The target was the response regulator receiver protein of Spirochaeta thermophila.

Target sequence: MRVLVVEDEFLSREKLSAFFSRYGAVDSAPSGQKARVLFERAIEEGLPYDCISVDLHLPDEDGLSLLASFIRREQEIGGGWFSKKLVISGDTQRNVVESAVRTGCDAYIAKPIRFKVLEERMRLIFR

Starting nanobody, numbered sequentially: DVQLVESGGGSVQAGGSLRLSCAASGKTDSIFAMGWFRQAPGKEREGVAAGFTGSGSTYYADSVKGRFTVSLDNAENTVYLQMNSLKPEDTALYYCAALEGVDDDGILIIFDRYWGQGTQVTVSS

Co-folded model of the target and the binder:
Amino acid sequence: MRVLVVEDEFLSREKLSAFFSRYGAVDSAPSGQKARVLFERAIEEGLPYDCISVDLHLPDEDGLSLLASFIRREQEIGGGWFSKKLVISGDTQRNVVESAVRTGCDAYIAKPIRFKVLEERMRLIFR
Amino acid sequence: DVQLVESGGGSVQAGGSLRLSCAASGKTDSIFAMGWFRQAPGKEREGVAAGFTGSGSTYYADSVKGRFTVSLDNAENTVYLQMNSLKPEDTALYYCAALEGVDDDGILIIFDRYWGQGTQVTVSS
Repeated sequence: MRVLVVEDEFLSREKLSAFFSRYGAVDSAPSGQKARVLFERAIEEGLPYDCISVDLHLPDEDGLSLLASFIRREQEIGGGWFSKKLVISGDTQRNVVESAVRTGCDAYIAKPIRFKVLEERMRLIFR
Repeated sequence: DVQLVESGGGSVQAGGSLRLSCAASGKTDSIFAMGWFRQAPGKEREGVAAGFTGSGSTYYADSVKGRFTVSLDNAENTVYLQMNSLKPEDTALYYCAALEGVDDDGILIIFDRYWGQGTQVTVSS
């Protein structure tokens, strides 16, 4: 499994990367711009990401906008391949969760991240 | 598991109306949203309308906005699609969809999607 972690806060990015590394190869990006570069490079290499984890609050763009662009790009490529989209946020308001659903997320993860809970649920996310 | 059964499809003349319904059964207590997709011959499946169980918010494709109304009956786990001012381009196989949100005390919500068998809608000129 190949994972992209998009998170601007250093400690959170390192914790997420360490968590996902038990499931496969992990790349991380501190911004939407860097995430886009890595996403396109993975496609060019023929090894696209299986999972993309995005914090909603990035320094340069809205995290849902970033995810929407990745979904559009995957649709354009075709072939039935789609990565799992995990949204990470400190916001638990229902309207924010609904916005993430409309964008196409597969899971919504509230901060602070309970990694034991996430570990127990990984099978459900990737079934 | 969630099972979905659509009904109410059929043939109508352009300008007519139909009402689709879809009942969910099984483990329905965590349904987060219900809605409708459609697939016309030779085209990809597209979203038509959806409603969220918590907020009651509804969403529509631009092509059906103002003509179609989606509604949810949370007590019956049923979603309806009232289709008015039907056009030949609305002809399609209409699928019910349900989104289950598996929630772990608001910490982690995992979304899983279920599909019905589809019900045919045919609009003749």

All structures and binding effects were computed rather than measured.

Scored D29S, in CDR1. Predicted verdict: neutral. Neither Asp29 nor the mutant's serine touched the target steadily, so the lost charge apparently mattered little. The starting design remained the incumbent.

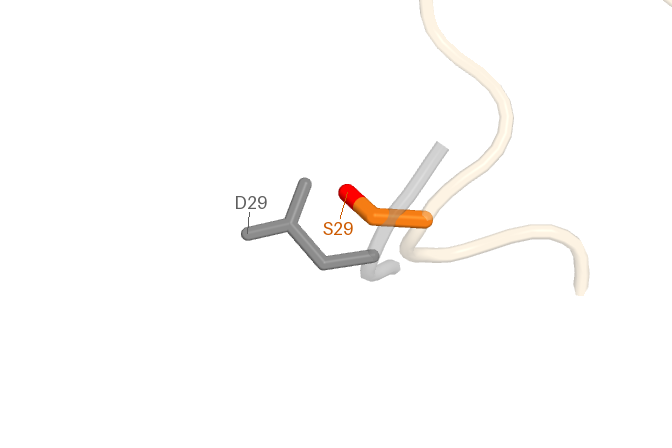
D29S, with no target residue near enough to draw; close-ups show the old side chain gray, the new one orange and target residues blue. Each close-up shows one of several predicted models, with close polar atoms joined by dashes; only those that persist from model to model count as bonds in the text.

When I109L was introduced in CDR3, the prediction was far looser binding. Ile109 had formed a backbone hydrogen bond with target Tyr108, whereas the mutant had no reliable pose. Isoleucine's β-branching may have supported the extended backbone needed for that pairing.

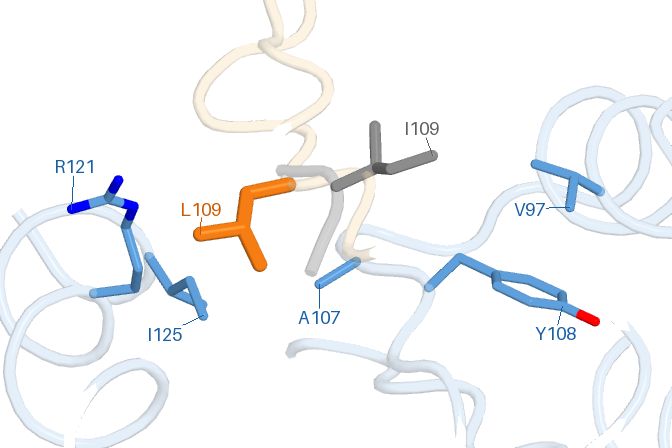
I109L with target Val97, Ala107, Tyr108, Arg121 and Ile125.

Checked F111L in silico; it looked like a large upgrade and became the incumbent. Phe111 had lain against target Val101, Cys105, Asp106 and Ala107, pairing backbones with Asp106. In a shifted pose, Leu111 instead met target Leu124 and Arg127, with a backbone hydrogen bond to the latter.

CDR3 had slid by one residue. Binder Gly106 now paired with target Ala110, and binder Asp105 gained salt bridges to Arg114 and Arg121. This new register probably outweighed binder Phe32's lost contacts with target Arg94, Val97 and Glu98.

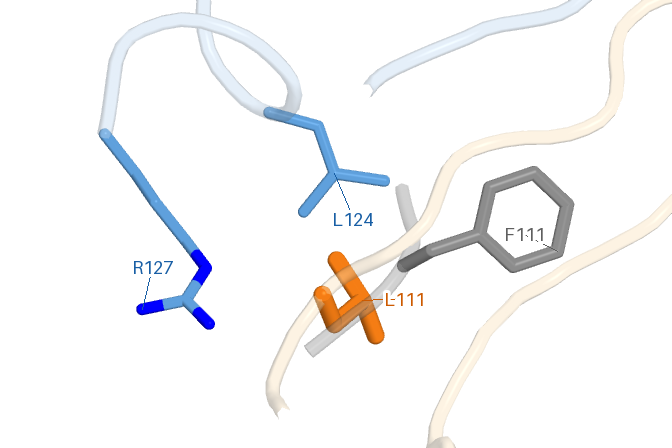
F111L with target Leu124 and Arg127, the old binder overlaid on the new pose.

In silico, G106F lowered affinity for the target. Phe106 kept glycine's backbone bond to target Ala110 and added packing on Arg114, but binder Asp105 lost its bridges to Arg114 and Arg121. The ring seemed a poor trade for those charge pairs, and the incumbent stood.

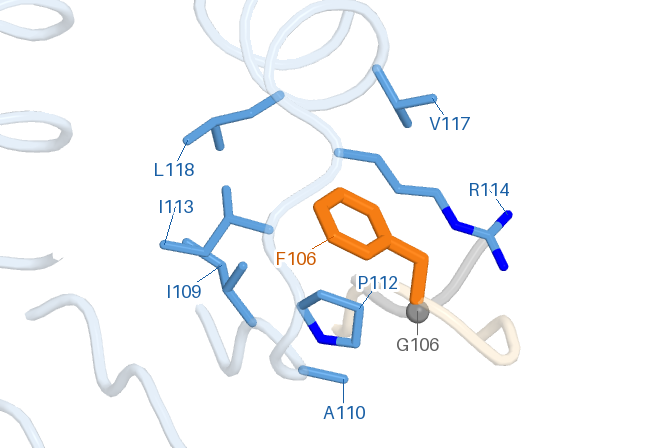
G106F with target residues including Ala110 and Arg114.

With D105E made, recognition of the target was predicted to continue about unaltered. The longer acid preserved the bridges to target Arg114 and Arg121 and reached Val117, while binder Leu108 gained packing on target Tyr108. Charge appeared to matter more than length here, and Asp105 was retained.

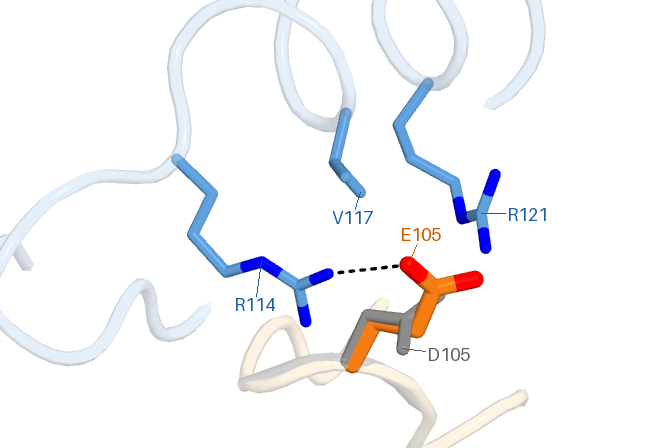
D105E with target Arg114, Val117 and Arg121.

Bearing Y59R in CDR2, the binder was predicted to bind less strongly. Tyr59 had rested on target Arg102, whereas Arg59 only grazed Thr92, Arg94 and Asn95 in a shifted pose. Binder Phe37 and Ala50 found new contacts, but Phe52 and Ser55 lost target Glu98, and Phe32 lost Val101. Repulsion from Arg102 may have driven the move.

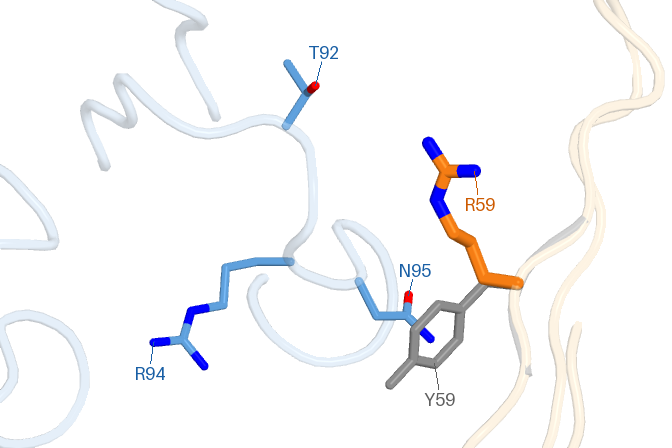
Y59R with target Thr92, Arg94 and Asn95, the old binder overlaid on the new pose.

Scored I109D. Predicted verdict: a large loss. In the incumbent's register, Ile109 sat against target Arg121, Leu124 and Ile125, and the mutant could not be placed with confidence. Aspartate lacked both the branching and the nonpolar surface that presumably suited this largely hydrophobic patch.

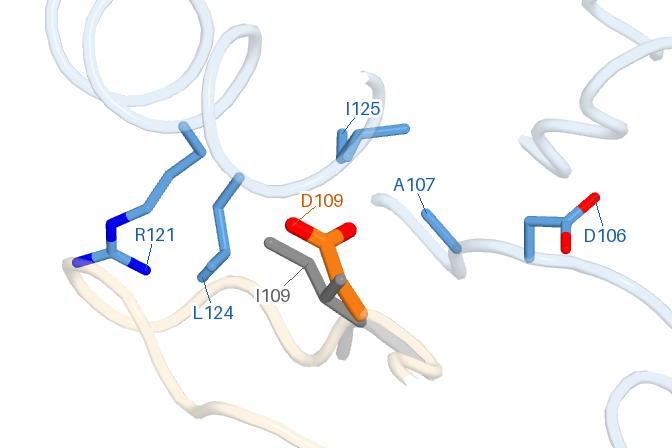
I109D overlaid on the earlier pose, with target residues including Arg121, Leu124 and Ile125.

When I110V was introduced, the prediction was far tighter binding, and this mutant became the incumbent. Val110 kept isoleucine's packing and backbone bond with target Asp106 but no longer touched Val101. In CDR2, Phe52 gained target Arg102, and Tyr59 gained packing and a hydrogen bond with Glu98. Removing one carbon may have let CDR2 settle against that helix.

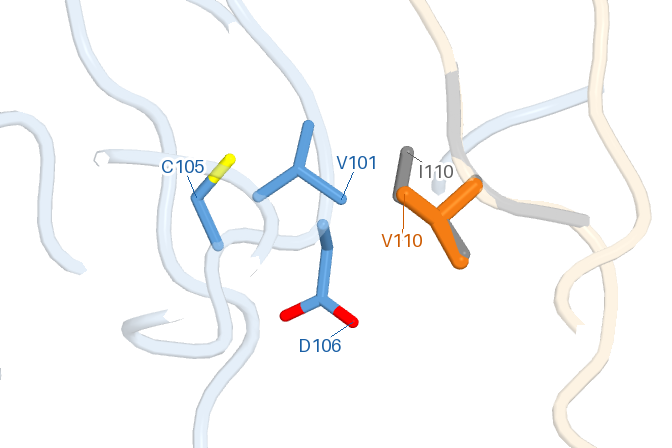
I110V with target Val101, Cys105 and Asp106.

Checked L111E in silico; it looked like a large downgrade. Leucine's packing on target Leu124 and Arg127 and its backbone bond to Arg127 vanished, leaving Glu111 without a stable partner. Despite the nearby arginine, the site seemed to need a nonpolar side chain.

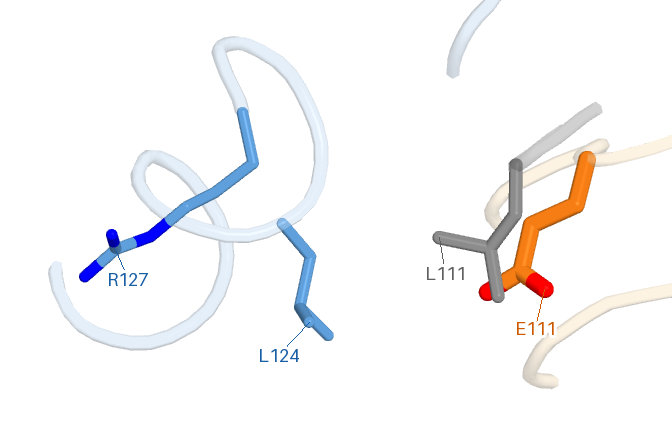
L111E with target Leu124 and Arg127.

In silico, F52L sharply lowered affinity. Phe52 had covered target Glu98, Val101 and Arg102, but Leu52 merely brushed Val97. Binder Ser55 and Tyr59 lost their hydrogen bonds to Glu98, and Asp105 its bridge to Arg121, with new CDR3 contacts failing to compensate. The broad ring probably held CDR2 in place.

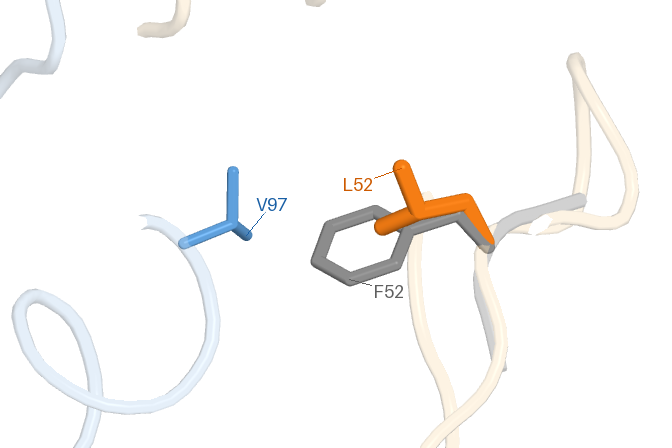
F52L with target Val97, the old binder overlaid on the new pose.

With D104E made in CDR3, recognition was predicted to deteriorate greatly. Glu104 kept aspartate's salt bridge to target Arg121 and added packing there, yet binder Ile107 lost Arg121 and Tyr59 lost Glu98. The longer acid may have displaced Ile107, though the local contacts did not explain the size of the drop.

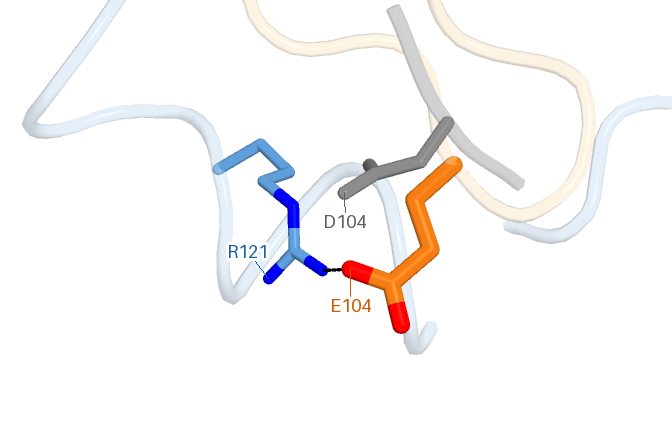
D104E with target Arg121.

Bearing F52R, the binder was predicted to bind far less strongly. The pose shifted, and Arg52 hydrogen-bonded to target Gln93 and lay on Val96 and Val97, away from phenylalanine's site. Binder Ser55 and Tyr59 again lost their bonds to target Glu98, and Phe32 left Val101. Like leucine, arginine apparently could not replace the ring.

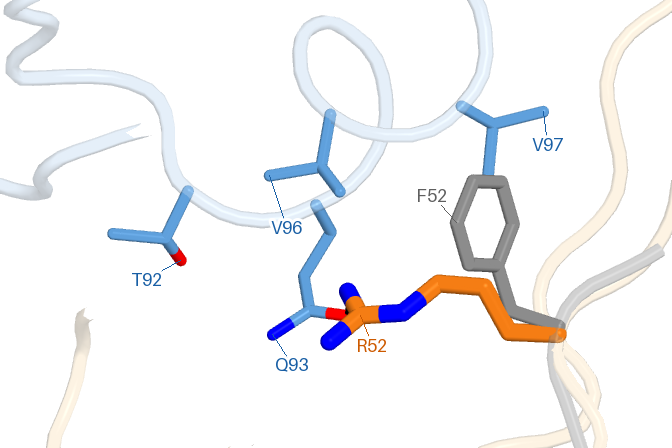
F52R with target Thr92, Gln93, Val96 and Val97, the old binder overlaid on the new pose.

Scored L108F. Predicted verdict: a large loss. Phe108 retained leucine's packing on target Val101 and backbone bond with Tyr108, and it also reached Val97. The contacts offered no explanation, although the bulkier ring may have strained the fit.

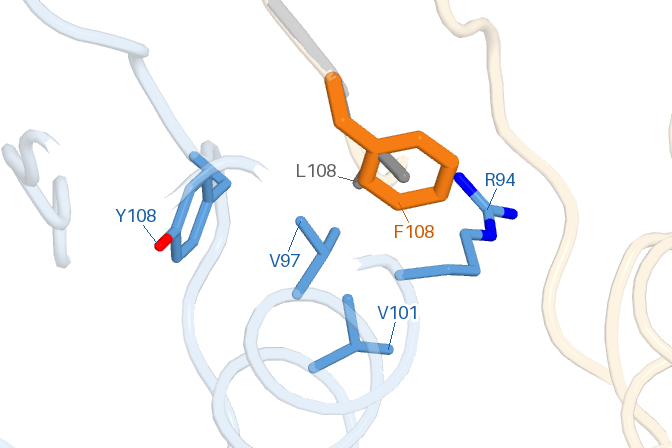
L108F with target Arg94, Val97, Val101 and Tyr108.

When V110T was introduced, the prediction was far looser binding. Val110 had packed and paired with target Asp106, but the mutant yielded no dependable pose. Threonine has nearly the same shape, so the likely cost was a hydroxyl where a methyl had been.

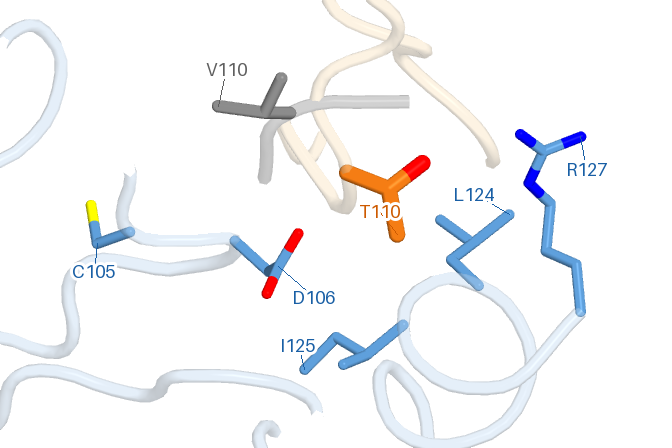
V110T overlaid on the earlier pose, with target residues including Cys105 and Asp106.

Checked G106S in silico; it looked like a large downgrade. The backbone bond to target Ala110 survived, but binder Asp105 lost both arginine bridges and Ile107 lost target Val117. Since phenylalanine had broken the same bridges, the loop probably depended on glycine's backbone freedom or its lack of a side chain.

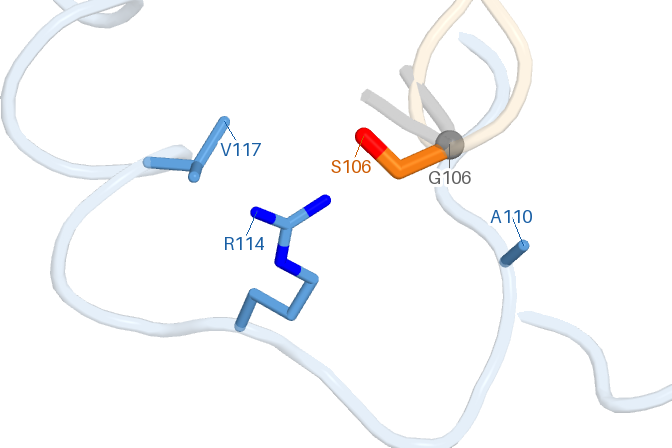
G106S with target Ala110, Arg114 and Val117.

In silico, A50G in CDR2 sharply lowered affinity. Ala50 had only skimmed target Arg102, and glycine made no lasting contact. Binder Ser57 gained a hydrogen bond to target Glu98, but Tyr59 lost that residue and Ile107 lost Arg121. The methyl group may have served mainly to brace CDR2.

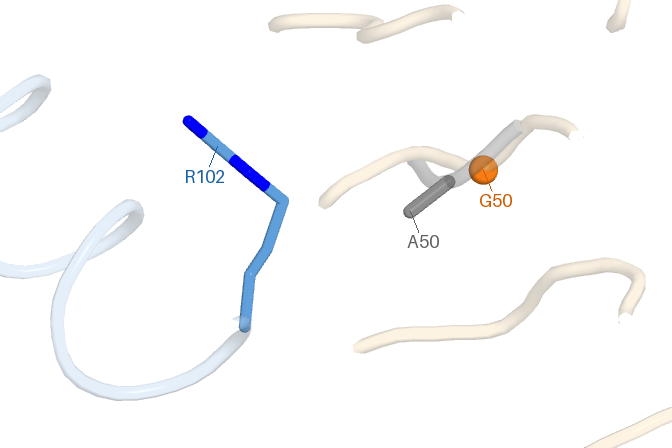
A50G with target Arg102.

The best design carried F111L and I110V. It had a confidently modelled interface and was predicted to bind far better than the start.

Final sequence: DVQLVESGGGSVQAGGSLRLSCAASGKTDSIFAMGWFRQAPGKEREGVAAGFTGSGSTYYADSVKGRFTVSLDNAENTVYLQMNSLKPEDTALYYCAALEGVDDDGILIVLDRYWGQGTQVTVSS

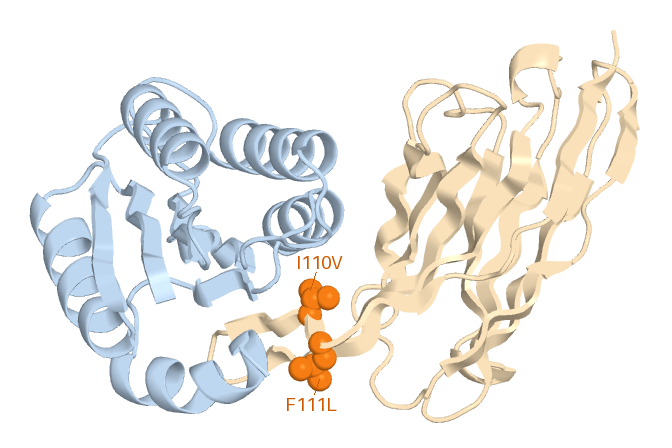
The final complex, target pale blue and binder pale orange, with the changed side chains as orange spheres.

The predictions favored a CDR3 running along the target's strand, with binder Gly106, Leu108 and Val110 pairing backbones with target Ala110, Tyr108 and Asp106. Between and after them, binder Ile107, Ile109 and Leu111 supplied aliphatic packing along the helix from target Val117 to Ile125. Acids at binder positions 103, 104, 105 and 112 met target Arg94, Arg114, Arg121 and Arg127, while binder Arg113 bridged to target Asp106. Either acid served at binder position 105, but 104 preferred aspartate.

On the helix bearing target Glu98, Val101 and Arg102, the models favored aromatic rings at binder positions 52 and 59, hydrogen bonds from Ser55 and Tyr59, and Ala50 left intact. They disfavored a side chain at binder position 106, extra bulk at 108, 110 or 111, polar groups at 109 to 111, and arginine in place of either CDR2 ring. Added contacts at a substituted residue were a poor guide, because they often came at the cost of contacts elsewhere.